# Mutants of a minibinder against a bacterial DUF7689 domain-containing protein

Target, DUF7689 domain-containing protein: MESLVEVFGGLDYEPCGNNGLESGFEKIALYERDGRFEHAALQTSTGRWRSKMGEGPVIEHPSPESLADGMYGNPTILMRRRRG

Starting minibinder: QLFPPSDYSFRAFVKKLLKQAKGSKQKRALGEKILFRLADASEAEEVWLVSDDDKTATLTTEKGEVTVSLEDFLYGVSNGLFPDPDSGKWRFFQ

Co-folded model of the target and the binder:
């Protein structure tokens, strides 16, 4: 997980503690299980989130917690960056 | 049930690229590749909508609308299946 945080840091993402919509920012949520990366979700312009379920369907869900404690583990890291 | 779609191929892809990225430019290139794959979700035309109470998932198409419980949806997806709005039957996504 730390290496992935550094990767997104290279794209001007910074950790954040708020999954709500913030004007001028875009956000991602990173899911881990047993300390390993499993999945990522993107925040949409409405504040809802989208997940690509591997080779399967795309879902739009109210929060990163919609998929918590499941097949991808938990959304333990939120990051944001200024929209270009 | 053939296999779970636990993002294993995406996870393996990211893990492999993390081993190759040695400096800030390689890490930026890796991040852009990850975001490009995630951007497909932001551009998708067919999207299952999870209700605000996290209880249901709904897909609406020209052919119809199907709603299933989020629990059933996630269980099916973990087994490589999702509901077909045309037939109401679960089908493999590949």
């Amino acid at each position: 997980m730390e290496s992935l945080v550094e990767v997104f840091g290279g794209l001007d993402y910074e950790p954040c503690g708020n999954n709500g919509l913030e004007s001028g920012f875009e956000k991602i949520a990173l899911y881990e299980r047993d300390g390993r990366f499993e999945h990522a979700a993107l925040q949409t312009s409405t504040g809802r989130w989208r997940s690509k379920m591997g080779e399967g369907p795309v879902i739009e869900h109210p929060s990163p917690e919609s998929l918590a404690d499941g097949m991808y583990g938990n959304p333990t890291i939120l990051m944001r960056r200024r929209r270009g | 049930q053939l296999f779970p779609p636990s993002d294993y191929s995406f996870r393996a892809f990211v893990k492999k690229l993390l081993k190759q990225a040695k400096g800030s430019k390689q890490k930026r290139a890796l991040g852009e590749k990850i975001l490009f794959r995630l951007a497909d979700a932001s551009e998708a035309e067919e999207v299952w909508l999870v209700s605000d109470d996290d209880k249901t998932a709904t897909l609406t198409t020209e052919k119809g609308e199907v709603t299933v419980s989020l629990e059933d949806f996630l269980y099916g997806v973990s087994n490589g299946l999702f509901p077909d709005p045309d037939s109401g039957k679960w089908r493999f996504f590949q």

All structures and effects on binding were computed, and none was measured experimentally.

## 1. K27M + L38W

In the starting design, the first baseline, binder K27 formed a salt bridge with target E6 and lay against V7, while binder L38 contacted target A40 and L42. The mutant was predicted to bind much more weakly. No reliable pose emerged, so the cause was uncertain: the lost charge pair, crowding by tryptophan, or both.

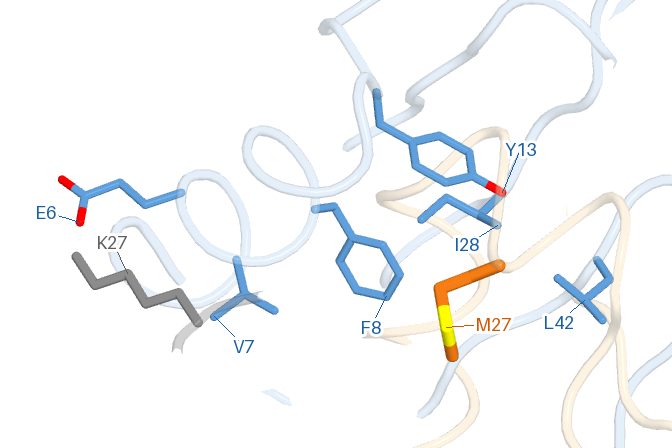
K27M overlaid on the earlier pose near target E6 and V7, with the old side chain gray, the new one orange and target residues blue. Throughout, dashed lines are the polar contacts of just the one model drawn; some don't hold up in repeat predictions, and the text doesn't count them.

## 2. R37Y + A39R + W48F

Binder R37 and A39 grazed target E55 and L42, respectively. Binder W48 rested on target P57 and I59 and made backbone hydrogen bonds with V58 and E60. Together, the mutations were predicted to strengthen binding, and the mutant became the baseline.

F48 preserved the tryptophan's contacts, Y37 met target K52, and R39 paired with target E26, although close to the like-charged R81. Binder A44 gained a backbone hydrogen bond to target R50. The added contacts may have helped, but no mutation was tested alone.

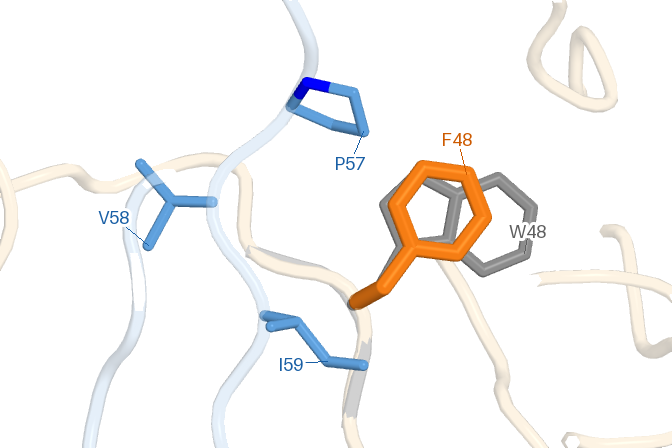
W48F beside target P57, V58 and I59.

## 3. R39M + E43M

Binder R39 formed a salt bridge with target E26 near R81, and binder E43 only brushed target R50. Predicted binding was essentially unchanged, and the baseline stood. M39 contacted target L42, M43 remained marginal, and binder L30 lost target V7. Nonpolar packing and relief from repulsion may have offset the lost salt bridge.

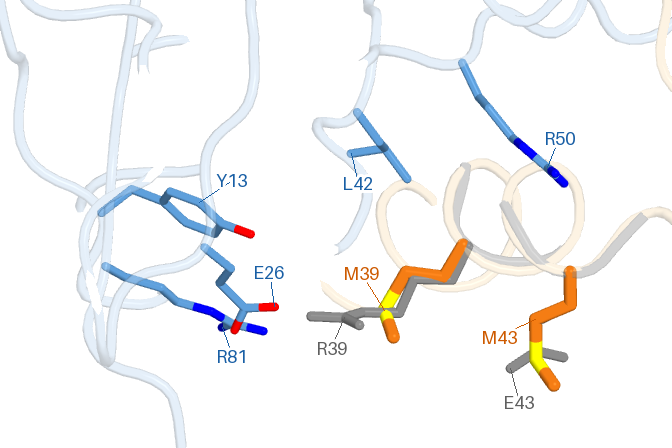
R39M + E43M near target E26, L42, R50 and R81.

## 4. K15R

Binder K15, in the first helix, had no persistent target contact. This mutant was predicted to bind more tightly and was carried forward.

R15 formed a salt bridge with target E38, hydrogen-bonded to the F37 backbone and lay against R36 despite their shared charge. Binder S78 lost target M71. Because both side chains are positive, the gain probably came from arginine's reach and its several hydrogen-bond donors.

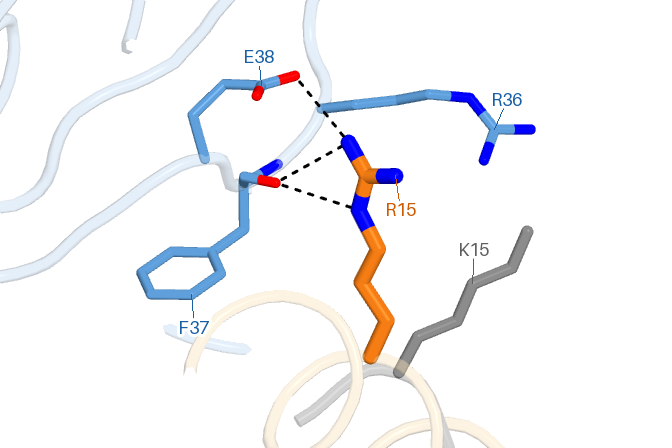
K15R beside target R36, F37 and E38.

## 5. F10H + D52R + D54L

Binder F10 contacted target F37, binder D52 paired with target R48, and binder D54 hydrogen-bonded to target S66. The combination was predicted to weaken binding greatly and was dropped.

H10 contacted target G54 instead, R52 scarcely reached P62, and L54 lay against P62 and S66 without a hydrogen bond. Reversing the charge opposite target R48 was a plausible cause, though not separable from the other losses.

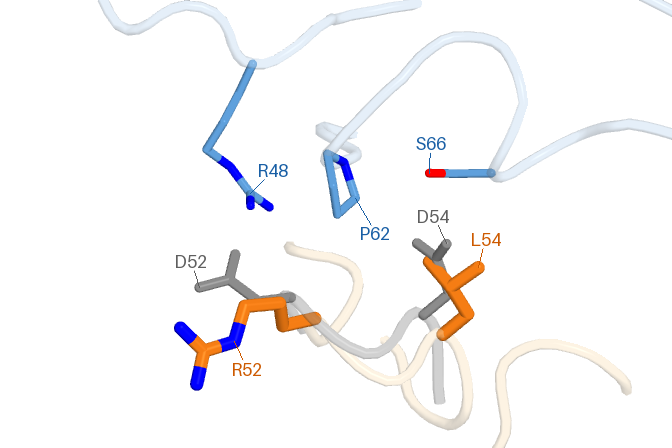
D52R + D54L near target R48, P62 and S66.

## 6. V47E + V50N

Binder V47 contacted target R50 and V58 through E60. Binder V50 made backbone hydrogen bonds to target R48 and E60 and rested on E60, H61 and P62. Much weaker binding was predicted, with no dependable pose, and the baseline was kept. Polar replacements probably disturbed the packing around the paired strands, and E47 may have been repelled by target E60.

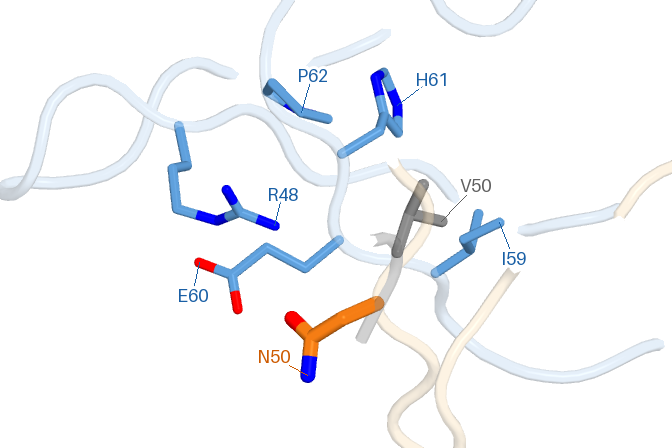
V50N near target R48, E60, H61 and P62.

## 7. D7L + R11T + F93Y

In the baseline, binder D7 grazed target E55, binder R11 contacted target F37 and paired with E38, and binder F93 covered target E55, G56 and P57. The mutant was predicted to bind about equally well and was not adopted.

T11 traded the salt bridge for a hydrogen bond to the E38 backbone, and Y93 lost E55. L7 engaged target M71 and Y72, while binder F3, S6 and Y8 also gained contacts. Gains and losses may have cancelled.

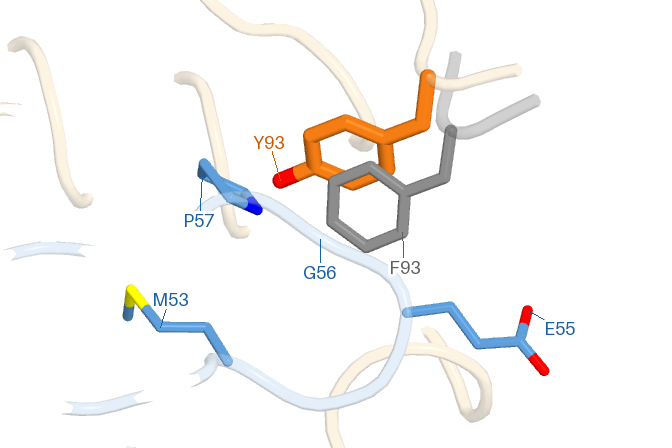
F93Y near target E55, G56 and P57.

## 8. L18I + R28Y + R39K

Binder L18 contacted target S3 and L4, binder R28 lay on target L11 and hydrogen-bonded to the G10 backbone, and binder R39 paired with target E26. These mutations were predicted to weaken binding sharply and were discarded.

The pose shifted, and none of the new residues held a stable contact. Binder V14 lost target F37, and binder R15 lost its bonds to F37 and E38. Since methionine had been tolerated at position 39, the changes facing the target's N-terminal helix were the likelier causes.

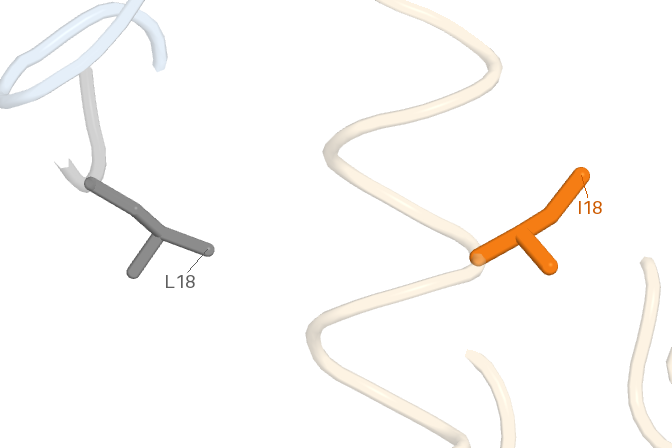
L18I with the old binder overlaid on the new pose, where no target residue is close enough to draw.

## 9. E43D

Binder E43, in the second helix, made only glancing contact with target R50. Shortening it left predicted binding about the same, so the baseline remained. D43 was equally marginal, consistent with a position that contributed little.

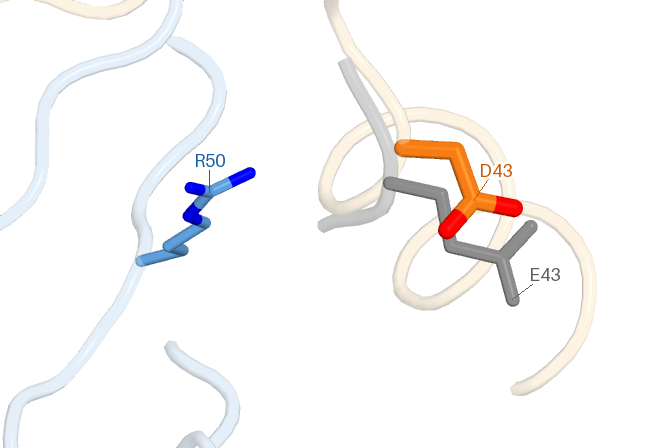
E43D near target R50.

## 10. L74E

Binder L74, in the third helix, sat against target L67 and M71. The mutant was predicted to bind more weakly and was set aside. E74 retained only M71, although binder V50, F73 and V77 gained contacts. Placing a carboxylate against this nonpolar patch probably cost hydration without supplying a charge partner.

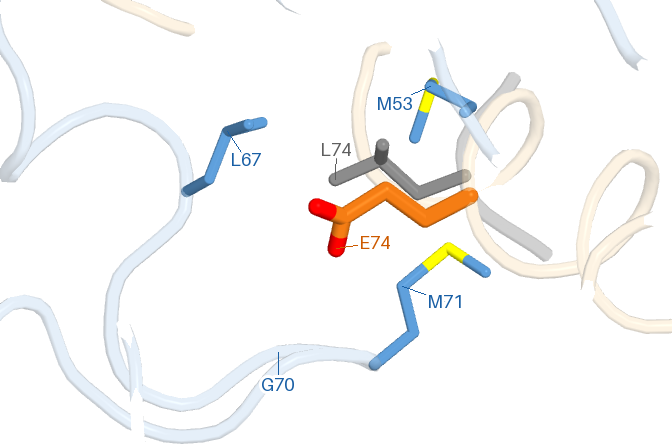
L74E near target M53, L67 and M71.

## 11. R11H + L49H

Binder R11 contacted target F37 and formed a salt bridge with E38, while binder L49 lay against target E60. No appreciable change in binding was predicted, and the baseline was retained.

H11 lost the salt bridge but hydrogen-bonded to target H39, and H49 hydrogen-bonded to target E60. Binder F10 and E32 lost target F37 and L11, respectively. As in mutant 7, the R11 salt bridge appeared replaceable, perhaps because binder R15 also engaged E38.

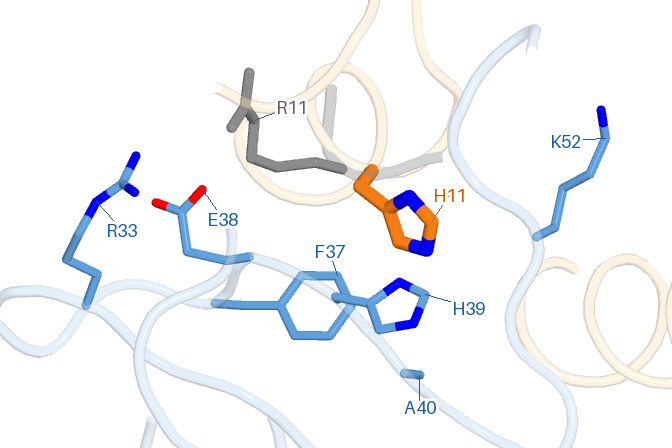
R11H beside target F37, E38 and H39.

## 12. V14R + F48K + F82V

Binder V14 contacted target L4 and F37, binder F48 covered target P57 and I59 within the strand pairing, and binder F82 touched target P57. The mutant was predicted to bind far more weakly and was not kept.

K48 and V82 retained their predecessors' partners. R14 hydrogen-bonded to the target F37 backbone but lost L4, and binder R15 lost its bonds to F37 and E38. R14 may have displaced R15, and both new charges probably suited their nonpolar surroundings poorly.

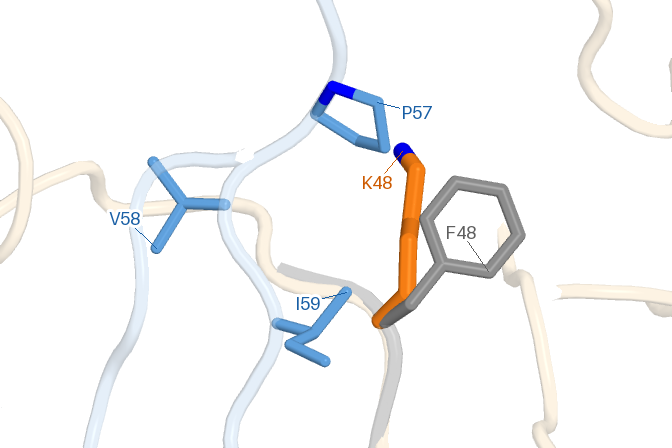
F48K beside target P57, V58 and I59.

## 13. F10W

Binder F10 rested against target F37. With tryptophan there, predicted binding was comparable, and the baseline stayed. W10 hardly reached F37, suggesting that close aromatic contact at this position was not essential.

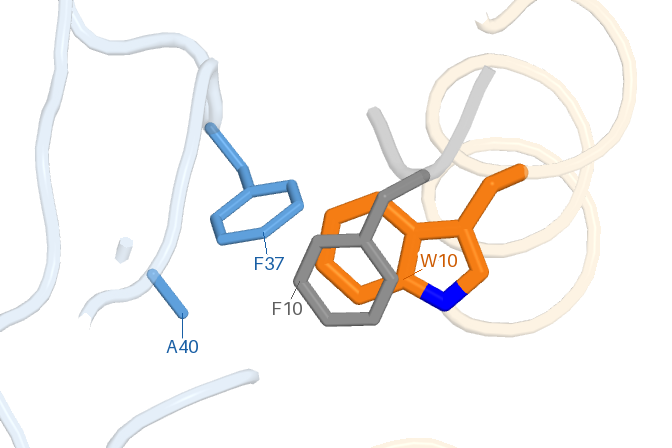
F10W near target F37 and A40.

## 14. S51M + F73W + L74D

Binder S51 grazed target P62, binder F73 contacted target P57 and I59, and binder L74 contacted target L67 and M71. A large weakening of binding was predicted, and the mutant was abandoned.

M51 and D74 had no lasting contacts, and W73 left its nonpolar partners for a hydrogen bond to the target S66 backbone. Binder V77 gained contacts, but binder A44 and V50 lost some. The acid at position 74 probably contributed, as in mutant 10, and the larger ring may have added to the disruption.

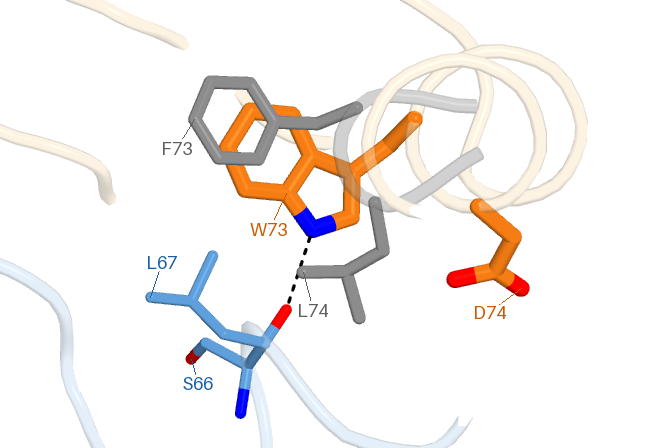
F73W + L74D near target S66 and L67, with the old binder overlaid on the new pose.

## 15. A57I + F82S

Binder A57, in the second strand, made no consistent target contact, and binder F82 touched target P57. The pair was predicted to strengthen binding and became the baseline.

I57 reached target I59, S82 still touched P57, and binder Y37 lost target K52. Added hydrophobic packing on I59 was a plausible explanation, although the two mutations were not separated.

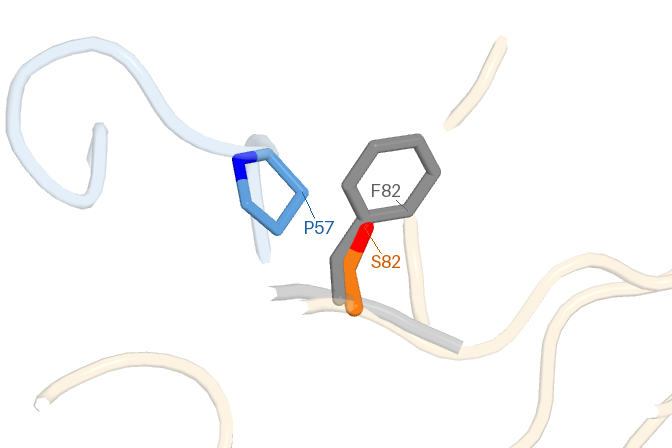
F82S beside target P57.

## 16. S42A

Binder S42 hydrogen-bonded through its backbone to target R50. The mutant was predicted to bind much like the baseline and was not carried forward. A42 kept the bond, which needed no hydroxyl. Elsewhere, binder R11 gained target F37, while binder L2 and P4 lost contacts around target M71.

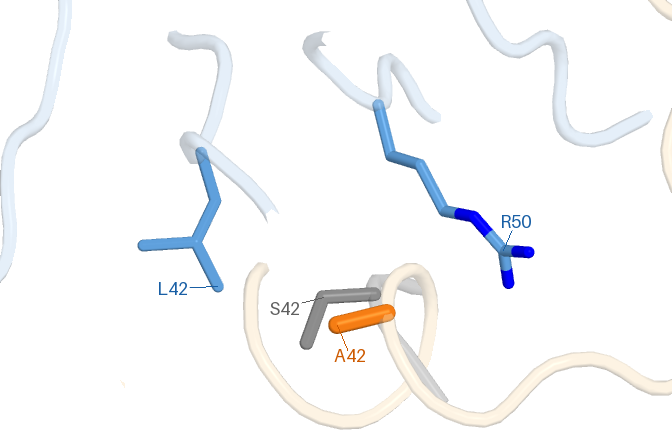
S42A near target L42 and R50.

## 17. F48I + V50A

Binder F48 covered target P57 and I59, binder V50 contacted target E60, H61 and P62, and both took part in the strand pairing. The mutations were predicted to weaken binding substantially, leaving the baseline in place.

Their backbone hydrogen bonds survived and I48 kept its partners, but A50 packed only against H61. Contacts shifted elsewhere, with losses at binder P4 and S6. Backbone pairing alone seemed insufficient without enough side-chain bulk at one or both positions.

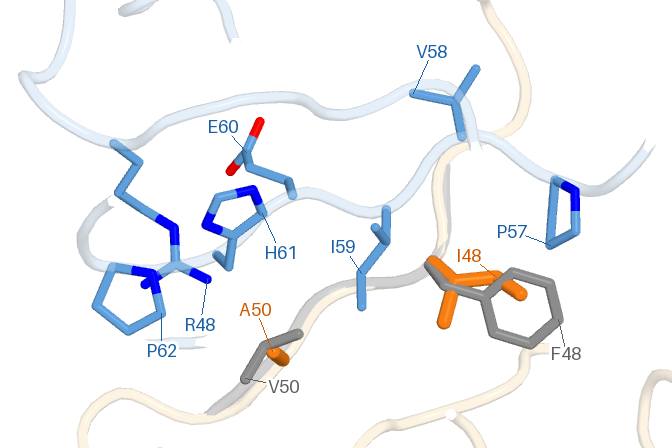
F48I + V50A along target P57 through P62.

## 18. S42A + L70F

Binder S42 made a backbone hydrogen bond to target R50, and binder L70 only skimmed target S66. Tighter binding was predicted, and this mutant became the baseline.

A42 kept the bond, and F70 settled against target I59 and S66. Binder S6 and Y8 gained contacts with target E55, and binder R11 with F37, while binder L74 lost target L67. Since S42A alone had been neutral, L70F probably supplied the gain by filling space beside I59.

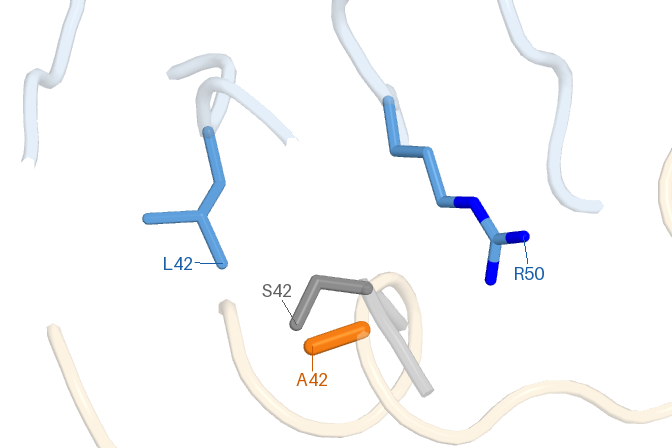
S42A near target L42 and R50.

## 19. G23T

Binder G23 lay in a loop without regular target contact. Predicted binding was effectively unaltered, and the baseline was kept. T23 likewise made no stable contact, as expected for a site away from the interface.

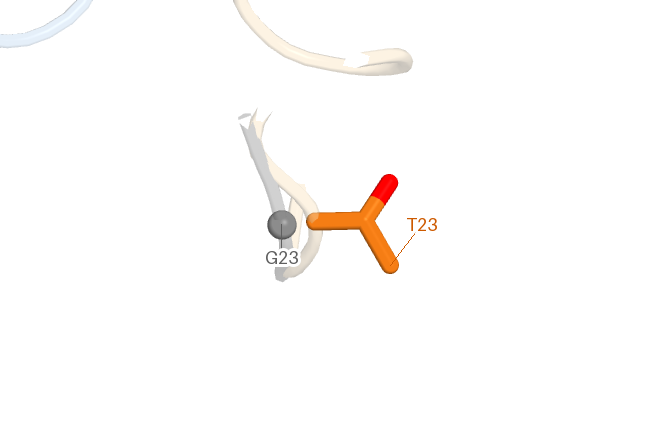
G23T, with no target residue close enough to draw.

## The best design and what the target favored

Mutant 18 was the best design, carrying K15R, R37Y, A39R, S42A, W48F, A57I, L70F and F82S. It had a confidently modelled interface and was predicted to bind much more tightly than the starting design.

Final minibinder: QLFPPSDYSFRAFVRKLLKQAKGSKQKRALGEKILFYLRDAAEAEEVFLVSDDDKTITLTTEKGEVTVSFEDFLYGVSNGLSPDPDSGKWRFFQ

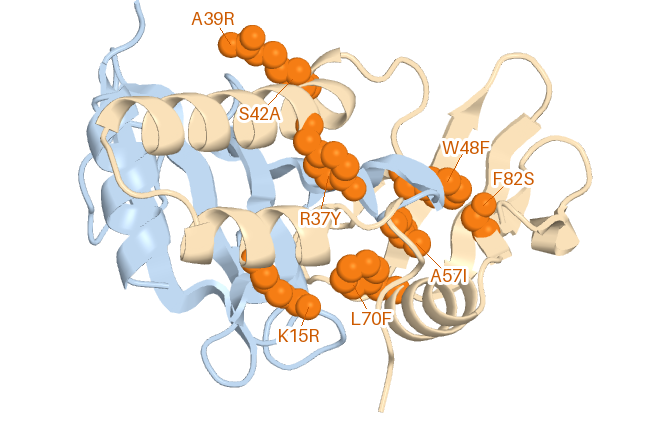
The final complex, with the target pale blue, the binder pale orange and side chains differing from the start as orange spheres.

The predictions favored backbone pairing of binder positions 48 and 50 with target V58 and E60, surrounded by nonpolar side chains. Binder V47, F48, V50, I57, F70 and F73 covered the target from P57 to P62, and binder L74 lay against target M71. At a second site, arginine at binder position 15 was favored for engaging target E38 and the F37 backbone. Binder positions 11, 39, 42 and 43 were more permissive.

Evidence from combined mutations, and therefore less certain, favored keeping nonpolar binder V14, L18 and L38, basic K27 and R28 along the target's N-terminal helix, and acidic D52 and D54 opposite target R48 and S66. The predictions disfavored an acid at binder position 74 and combinations that put charge at 14, 47 or 48, a small or polar residue at 50, or tryptophan at 38 or 73.